# Binding the Helices of Tfu_0045: Worked Problems in Interface Chemistry

## The chemical problem

The target is the nucleoid-associated protein Tfu_0045 from Actinomycetota, or possibly one domain of it. Proteins of this kind associate with bacterial DNA.

Target sequence: MNPGGGLDMQAILQQAQQMQQQLMAAQQELDETKVTGSSGGGLVSVTMNGRGQVEDVSIDPKAVDPDDAAETAQTIADLVLAAIRDGERMVEEIQQQKMGPLAQGLGGGFPGLPGL

The site is built mostly from helices, and its chemistry is mixed. One stretch offers oily side chains such as Ile12, Leu13, Met19 and Leu23. Another carries Arg85, Glu88, Arg89, Glu92 and Glu93, charged residues of both signs, with Val91, Gln95, Gln96 and Met99 close by in the sequence. Further along come Leu102, Ala103 and Leu106, then a loop with Phe110, Leu113 and Leu116. A binder has to cover the oily parts without stranding the charged and polar groups beside them.

The starting binder is a 67-residue miniprotein with two helices. Helix 1 is rich in isoleucine and also holds Tyr21 and Tyr22. Arginines crowd its far end and much of helix 2, which also holds Phe52, Phe53 and Tyr60.

Starting binder sequence: SRAIRPILAIIAEITLIIGHYYMRQAERVRRRGHHGREGRRRIRRLTRLARFFYQQAQRYIALARAA

This is the structural model for those sequences.
């Protein structure tokens, strides 16, 4: 029933609730998503979730030079930073994939409301 | 109309969450520490998007209060 004409309150409410559910689902998917950033051709791997939190670091023993501890420490530190940066790029892409469509759909105002 | 108030509140919340999403993206780029011309441009774009959605949310809140 549209008692006021012009505005369909039930349809607007249903659309708002649907978009709210879509937003919650996107946030939950990000919380559950895992990405792996890597460096050194795979010598170092970093696992991150969709919020960009580091959950694991894996270093291939081949990254170690047992005859040069100082060089090894520097190389591994550089590779860990590079793997994190690679993972952050992937997180940014996934976040845009999940949140971008919702932002685009709302950017022109909410459907069914007069031009605000 | 009193019936539209809770609807506008939901829409304002959605709009605020999207604004926060763009602000967090801007903060992530800022935290990388390297801000060449492209990085600075991206931070400005993301910040403008966040402000746009914050302003839209404020309009929905004002409409809800006036209803």
């Amino acid at each position: 029933m549209n008692p006021g004409g012009g505005l369909d309150m039930q349809a607007i409410l249903q659309q708002a609730q649907q978009m709210q559910q879509q937003l919650m689902a996107a946030q939950q998917e990000l919380d559950e998503t895992k990405v792996t950033g890597s460096s050194g051709g795979g010598l170092v791997s970093v696992t991150m979730n969709g919020r960009g939190q580091v959950e694991d670091v894996s270093i291939d023993p081949k990254a170690v030079d047992p005859d040069d501890a100082a060089e090894t420490a520097q190389t591994i530190a550089d590779l860990v930073l590079a793997a994190i940066r690679d993972g952050e790029r992937m997180v940014e892409e996934i976040q845009q994939q999940k949140m971008g469509p919702l932002a685009q759909g709302l950017g022109g105002g909410f459907p069914g409301l007069p031009g605000l | 109309s009193r019936a539209i108030r809770p609807i506008l509140a939901i829409i304002a919340e959605i709009t605020l969450i999207i604004g926060h999403y763009y602000m967090r993206q801007a903060e992530r780029v800022r935290r990388r520490g390297h801000h060449g011309r492209e990085g600075r441009r991206r931070i400005r774009r993301l910040t403008r998007l966040a402000r746009f959605f914050y302003q839209q949310a404020q309009r929905y809140i004002a409409l809800a209060r006036a209803a």

Every structure and every verdict of stronger or weaker binding below is a computer prediction, and no experiment has tested any of them. For the starting binder, the model cannot settle on a trustworthy docked arrangement, so its contacts are unknown. Each trial is compared with the baseline, meaning the best design so far. A mutation is carried forward only if it becomes the new baseline.

## Trial 1: Y60F

Problem: Tyr60 lies late in binder helix 2. Y60F removes its hydroxyl and keeps the aromatic ring. What happens to predicted binding?

Solution: Y60F is expected to be a weaker binder, so the starting design remains the baseline. Neither version has a docked pose that can be trusted, so no contact can be blamed. The mutation takes away only the polar hydroxyl, which suggests that this group matters.

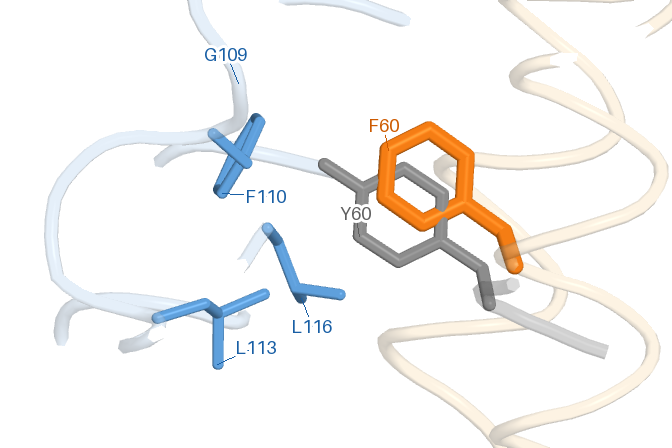
Close-up of Y60F, with the old side chain in gray, the new one in orange, and target residues Gly109, Phe110, Leu113 and Leu116 in blue. These views use one predicted model apiece and draw its polar contacts as dashes; the discussion ignores those that don't recur across predictions.

## Trial 2: I14L

Problem: Ile14 sits midway along binder helix 1. I14L keeps the same atoms but moves the branch point further out along the side chain. Does shape alone matter here?

Solution: The modelled interaction gets weaker, and the baseline stands. Oiliness barely changes, so side-chain shape is the likelier cause. That is only an inference, because the contacts before and after are both unresolved.

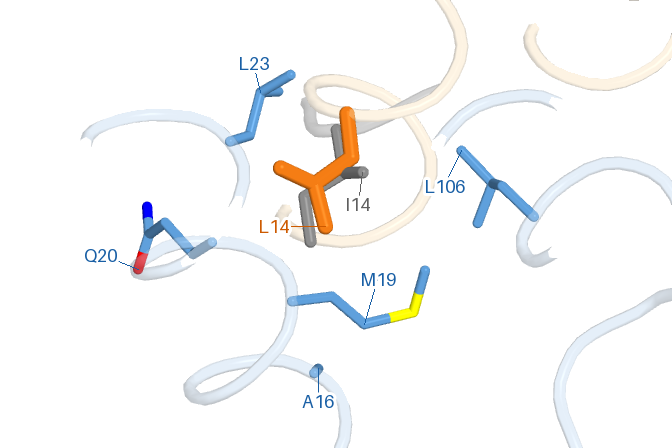
Close-up of I14L, showing target residues Ala16, Met19, Gln20, Leu23 and Leu106.

## Trial 3: L8Q

Problem: Leu8 is near the start of binder helix 1. L8Q swaps an oily side chain for a polar one of similar length. How does the design respond?

Solution: L8Q scores below the baseline in predicted binding and is dropped. Glutamine is costlier to bury than leucine, which would fit an oily role for position 8. The model gives no dependable contacts for either residue, so this remains a guess.

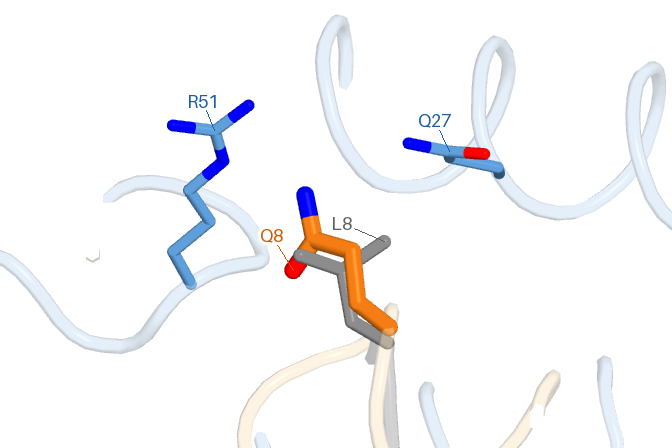
Close-up of L8Q, with the old binder laid onto the new pose and target residues Gln27 and Arg51 drawn.

## Trial 4: F53A

Problem: Phe53 lies in the middle of binder helix 2. F53A cuts the aromatic ring back to a single methyl group. What does the loss of bulk do?

Solution: Predicted binding is weaker with alanine, and Phe53 stays in the baseline. The smaller side chain has much less oily surface to offer a partner, a plausible reason for the drop. What Phe53 touches at this stage cannot be said with confidence.

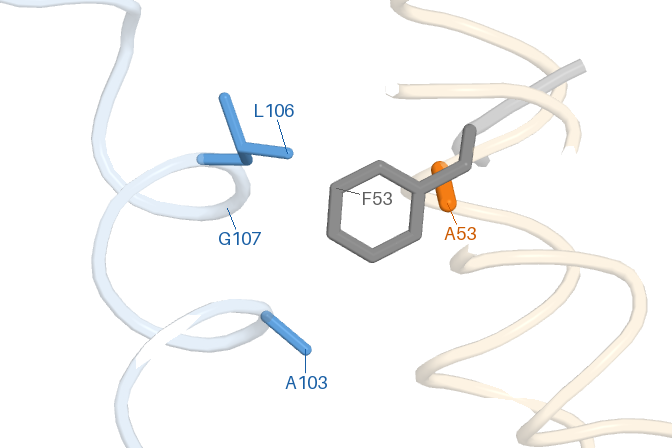
Close-up of F53A, showing target residues Ala103, Leu106 and Gly107.

## Trial 5: F53W

Problem: The same position now changes in the other direction. F53W replaces the phenyl ring with the larger indole. Does more aromatic surface help?

Solution: It does not: F53W is expected to be a weaker binder than the unchanged baseline. With alanine and tryptophan both falling short, an intermediate size may suit position 53 best. No reliable pose is available to show whether crowding is involved.

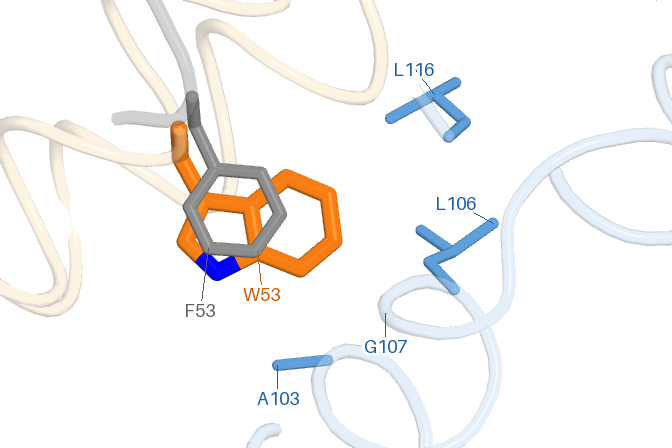
Close-up of F53W, showing target residues Ala103, Leu106, Gly107 and Leu116.

## Trial 6: Y22L

Problem: Tyr22 sits in the second half of binder helix 1. Y22L gives up both the ring and the hydroxyl for a smaller, purely oily side chain. Is that a fair trade?

Solution: The modelled interaction weakens, and Tyr22 is retained. Either the ring or the hydroxyl could account for the loss, and this mutation removes both at once. The contacts are too uncertain to separate them.

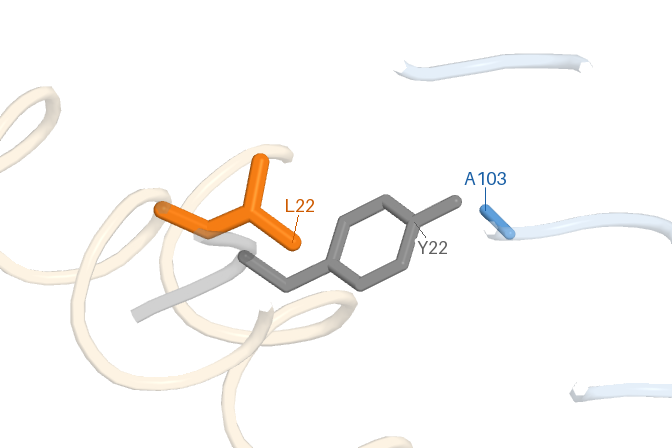
Close-up of Y22L, with target residue Ala103 drawn.

## Trial 7: I10N

Problem: Ile10 is in the first half of binder helix 1. I10N puts a polar amide where there was a branched, oily side chain. Which does the model prefer?

Solution: It prefers isoleucine; I10N scores below the baseline for predicted binding. Asparagine holds on to water more tightly, so it would be a poor fit for an oily surface. Whether Ile10 faces such a surface in this baseline is not established.

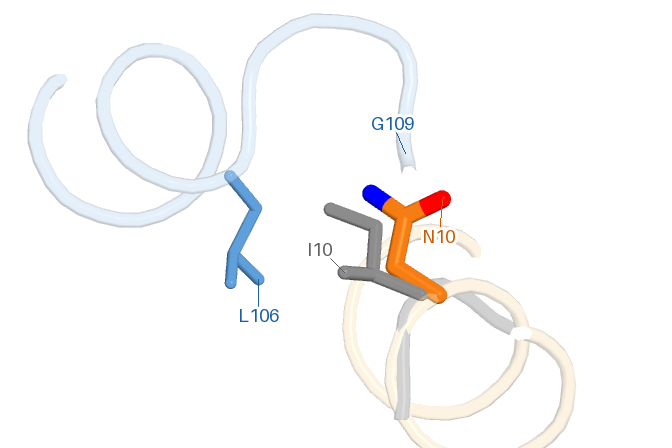
Close-up of I10N, with the old binder laid onto the new pose and target residues Leu106 and Gly109 drawn.

## Trial 8: I11K

Problem: Ile11 is the next residue along helix 1. I11K introduces a long side chain with a positive charge. How is it received?

Solution: I11K is predicted to bind more weakly, and it is not carried forward. Burying a charge is costly, and this binder already has many positive side chains. Either point could contribute, but the uncertain docking leaves the cause open.

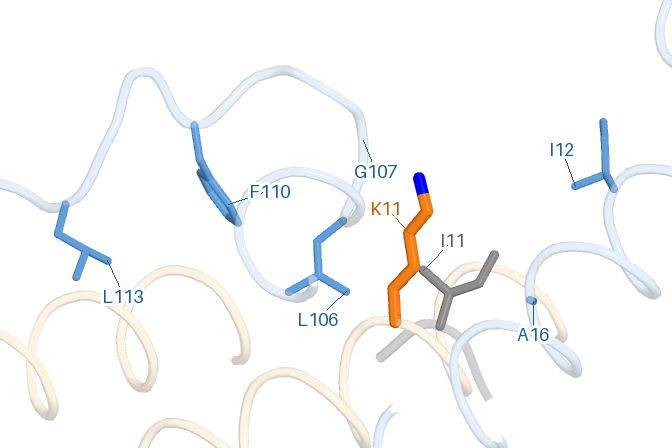
Close-up of I11K, showing target residues Ile12, Ala16, Leu106, Gly107, Phe110 and Leu113.

## Trial 9: I10F

Problem: Position 10 is varied a second time. I10F keeps it oily but makes it larger and aromatic. Does the extra surface pay off?

Solution: Predicted binding is weaker here too, so Ile10 remains in the baseline. Asparagine changes polarity and phenylalanine changes size and shape, yet both lose to isoleucine. Position 10 may therefore be selective for more than oiliness, though no trusted contacts confirm it.

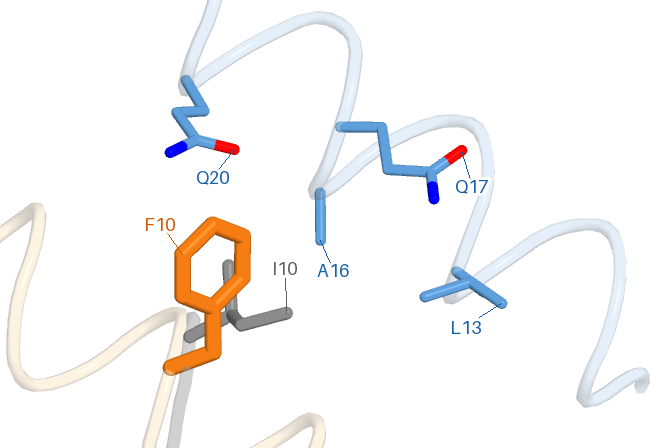
Close-up of I10F, showing target residues Leu13, Ala16, Gln17 and Gln20.

## Trial 10: Y21K

Problem: Tyr21 is in the second half of binder helix 1. Y21K replaces an aromatic side chain that can also hydrogen-bond with a flexible, positively charged one. What is the effect?

Solution: The lysine version is expected to be a weaker binder, and the baseline is unchanged. Lysine can still hydrogen-bond but has no ring, so lost aromatic surface is one possible reason. Neither design's contacts are firm enough to test the idea.

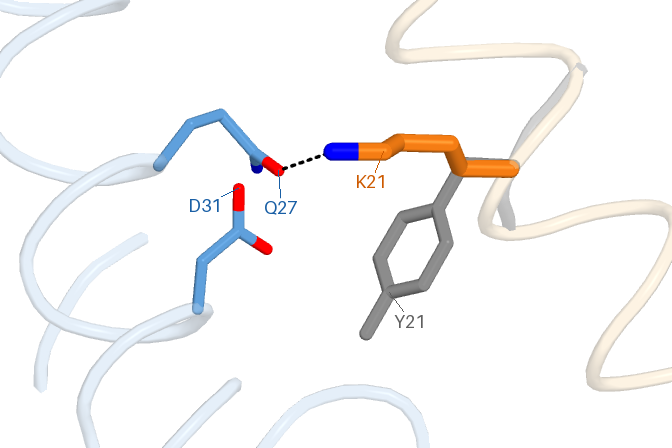
Close-up of Y21K, with the old binder laid onto the new pose and target residues Gln27 and Asp31 drawn.

## Trial 11: R28M

Problem: Arg28 sits near the end of binder helix 1, among several other arginines. R28M trades its charge for a flexible, oily side chain. Does the design suffer or gain?

Solution: Predicted binding is far stronger, and R28M becomes the new baseline. The model now also reaches a docked pose it can support, in which Met28 lies against the target's Glu88 and Val91. Arg28 had no dependable contacts to compare. An oily side chain suits Val91, and one fewer positive charge may ease crowding among the arginines, but the size of the gain is not fully explained.

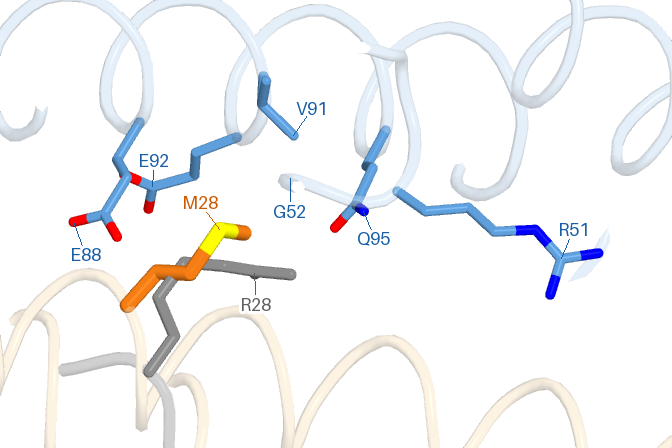
Close-up of R28M, showing target residues Arg51, Gly52, Glu88, Val91, Glu92 and Gln95.

## Trial 12: Y60F

Problem: Y60F returns, this time on the baseline that carries R28M. The hydroxyl is again the only group removed. What does a resolved pose reveal?

Solution: Y60F scores below the baseline in predicted binding, so Tyr60 stays. The tyrosine side chain hydrogen-bonds to the backbone of the target's Phe110 and rests on Leu113 and Leu116. Phenylalanine keeps only the Leu116 contact. Elsewhere, the binder's Glu13 gains a hydrogen bond to Gln20, while Thr15 loses its contact with Leu106. Without a hydroxyl, Phe60 cannot replace the lost hydrogen bond, a likely part of the cost.

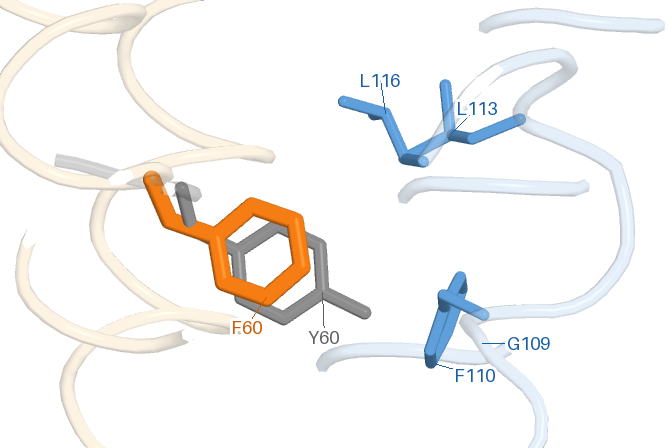
Close-up of Y60F on the newer baseline, showing target residues Gly109, Phe110, Leu113 and Leu116.

## Trial 13: Q25M

Problem: Gln25 lies one helical turn before Met28. Q25M exchanges a polar amide for an oily side chain of similar length. Is the polarity worth keeping?

Solution: The modelled interaction gets much stronger without it, and Q25M joins R28M in the new baseline. Gln25 touches the target's Glu92 and hydrogen-bonds to its backbone. Met25 gives up that bond but reaches Glu92, Gln95, Gln96 and Met99. Nearby, the binder's Tyr21 gains hydrogen bonds to Gln27 and Arg51, and Val29 now meets Glu92. The broader oily contact, especially with Met99, probably outweighs the lost hydrogen bond.

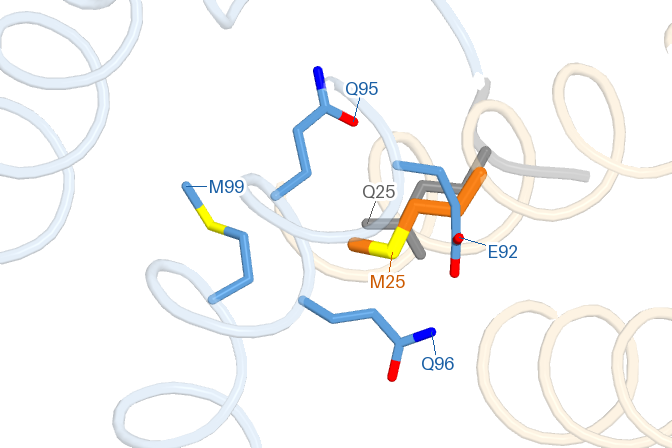
Close-up of Q25M, showing target residues Glu92, Gln95, Gln96 and Met99.

## Trial 14: I7A

Problem: Ile7 is near the start of binder helix 1. I7A trims it to a methyl group. How much does this end of the helix depend on its bulk?

Solution: Very little, it seems: predicted binding is about level with the baseline, and Ile7 is kept. Ile7 touches the target's Ile12 and Leu13, whereas Ala7 reaches only Leu13. The binder's Ala3 picks up contacts with Met9, Gln10 and Leu13, while Arg45 loses a hydrogen bond to Gln96. The new contacts at Ala3 may offset the lost bulk.

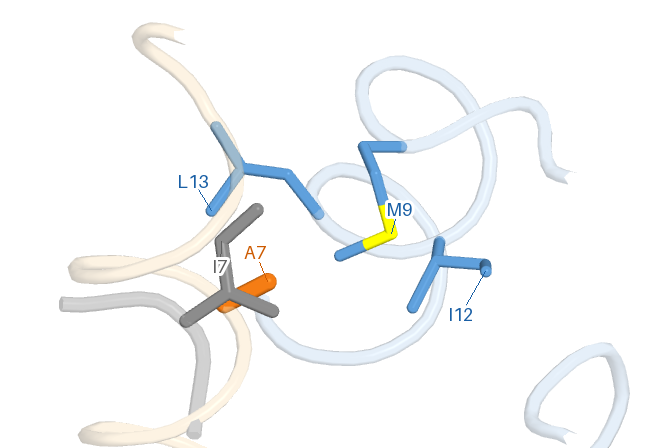
Close-up of I7A, showing target residues Met9, Ile12 and Leu13.

## Trial 15: Y22I

Problem: Position 22 is tested with another oily residue. Y22I replaces the aromatic side chain with a branched one. Can isoleucine stand in for tyrosine?

Solution: Apparently not, since Y22I is expected to be a weaker binder and the baseline holds. Tyr22 sits snugly against the target's Ala103, while Ile22 makes only marginal contact. Ile10 gains a contact with Gln20, and Arg24 a hydrogen bond to the backbone of Arg51. Against that, Tyr21 loses its hydrogen bond to Gln27, Met25 its contact with Met99, and Arg32 its contact with Arg85. The smaller side chain probably fills the space by Ala103 less well.

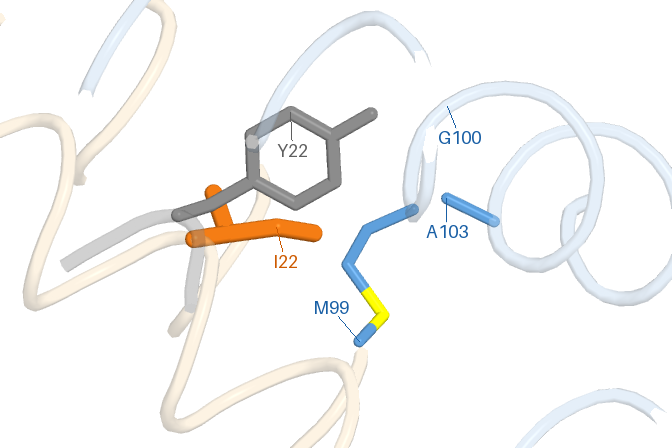
Close-up of Y22I, showing target residues Met99, Gly100 and Ala103.

## Trial 16: R59K

Problem: Arg59 is the neighbor of Tyr60 in binder helix 2. R59K keeps the positive charge but changes the group that carries it. Does the difference register?

Solution: Hardly at all; the modelled interaction is about as strong as the baseline's, and Arg59 remains. Arg59 only grazes the target's Leu116, and Lys59 makes a fuller contact with it. Arg45 loses its hydrogen bond to Gln96. With the charge conserved at a lightly used position, a small effect is unsurprising.

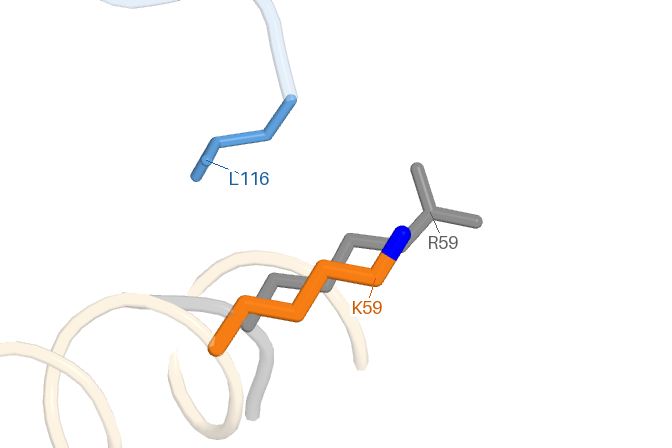
Close-up of R59K, with target residue Leu116 drawn.

## Trial 17: L46K

Problem: Leu46 is in the first half of binder helix 2. L46K replaces an oily side chain with a charged one, in a region where the target has several glutamates. Does the charge earn its place?

Solution: Predicted binding comes out level with the baseline, so Leu46 is kept. Leu46 rests on the target's Gln96. Lys46 hydrogen-bonds to Gln96 and forms a salt bridge with Glu92, but Met25 loses its contact with Met99 and Arg45 its hydrogen bond to Gln96. The gains and losses may roughly cancel.

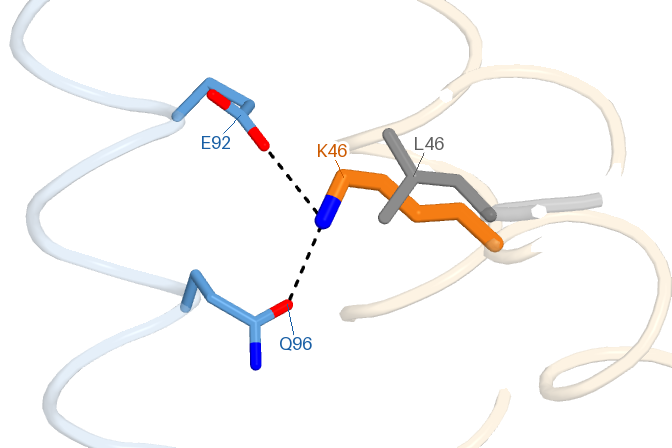
Close-up of L46K, showing target residues Glu92 and Gln96.

## The final design

The overall best design is the starting binder with R28M and Q25M. Its predicted binding is far stronger than the start's, and its modelled interface is well defined.

Final binder sequence: SRAIRPILAIIAEITLIIGHYYMRMAEMVRRRGHHGREGRRRIRRLTRLARFFYQQAQRYIALARAA

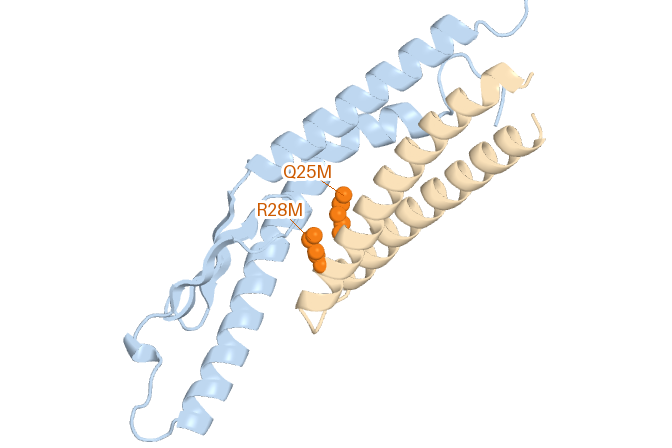
The whole final complex, with the target in pale blue, the binder in pale orange, and the side chains that differ from the start as orange spheres.

## What this target wants from a binder

The predictions favor an oily face on helix 1. In the final model, Ile10, Ile11 and Ile14 line up along the target's Ala16, Met19, Gln20 and Leu23, with Ile11 also meeting Phe110 and Leu8 meeting Leu113. Polar or charged replacements at positions 8, 10 and 11 are all predicted to weaken binding. So are phenylalanine at 10 and leucine at 14, which points to shape as well as oiliness. These mutations were tried before a trustworthy pose existed, so the reasons remain tentative. Position 7 is more forgiving.

Flexible, oily side chains are favored at positions 25 and 28, where methionine reaches Val91 and Met99 and lies along the glutamates between them. Each gave a large predicted gain when introduced alone, although Q25M was tested only with R28M already present.

Aromatic residues carry much of the rest. Tyr22 and Phe53 both meet Ala103, and every replacement tried at either position is predicted to be worse. Tyr60 is best left with its hydroxyl, which hydrogen-bonded to the loop in the baseline where Y60F was retested. Tyr21 touches Gln27, Leu30, Gln95 and Met99, and lysine is a poor substitute.

Positive charge fits best where it can pair with glutamate: Arg31 with Glu88 and Arg42 with Glu92. Neither arginine was varied, so their value is inferred. Positions 46 and 59 tolerate change, and the hydrogen bond from Arg45 to Gln96 vanished in three designs that held level, so it seems dispensable.

The predictions advise against placing polar or charged groups along the oily face of helix 1, shrinking the key aromatics, or assuming that a larger side chain or an added salt bridge must help.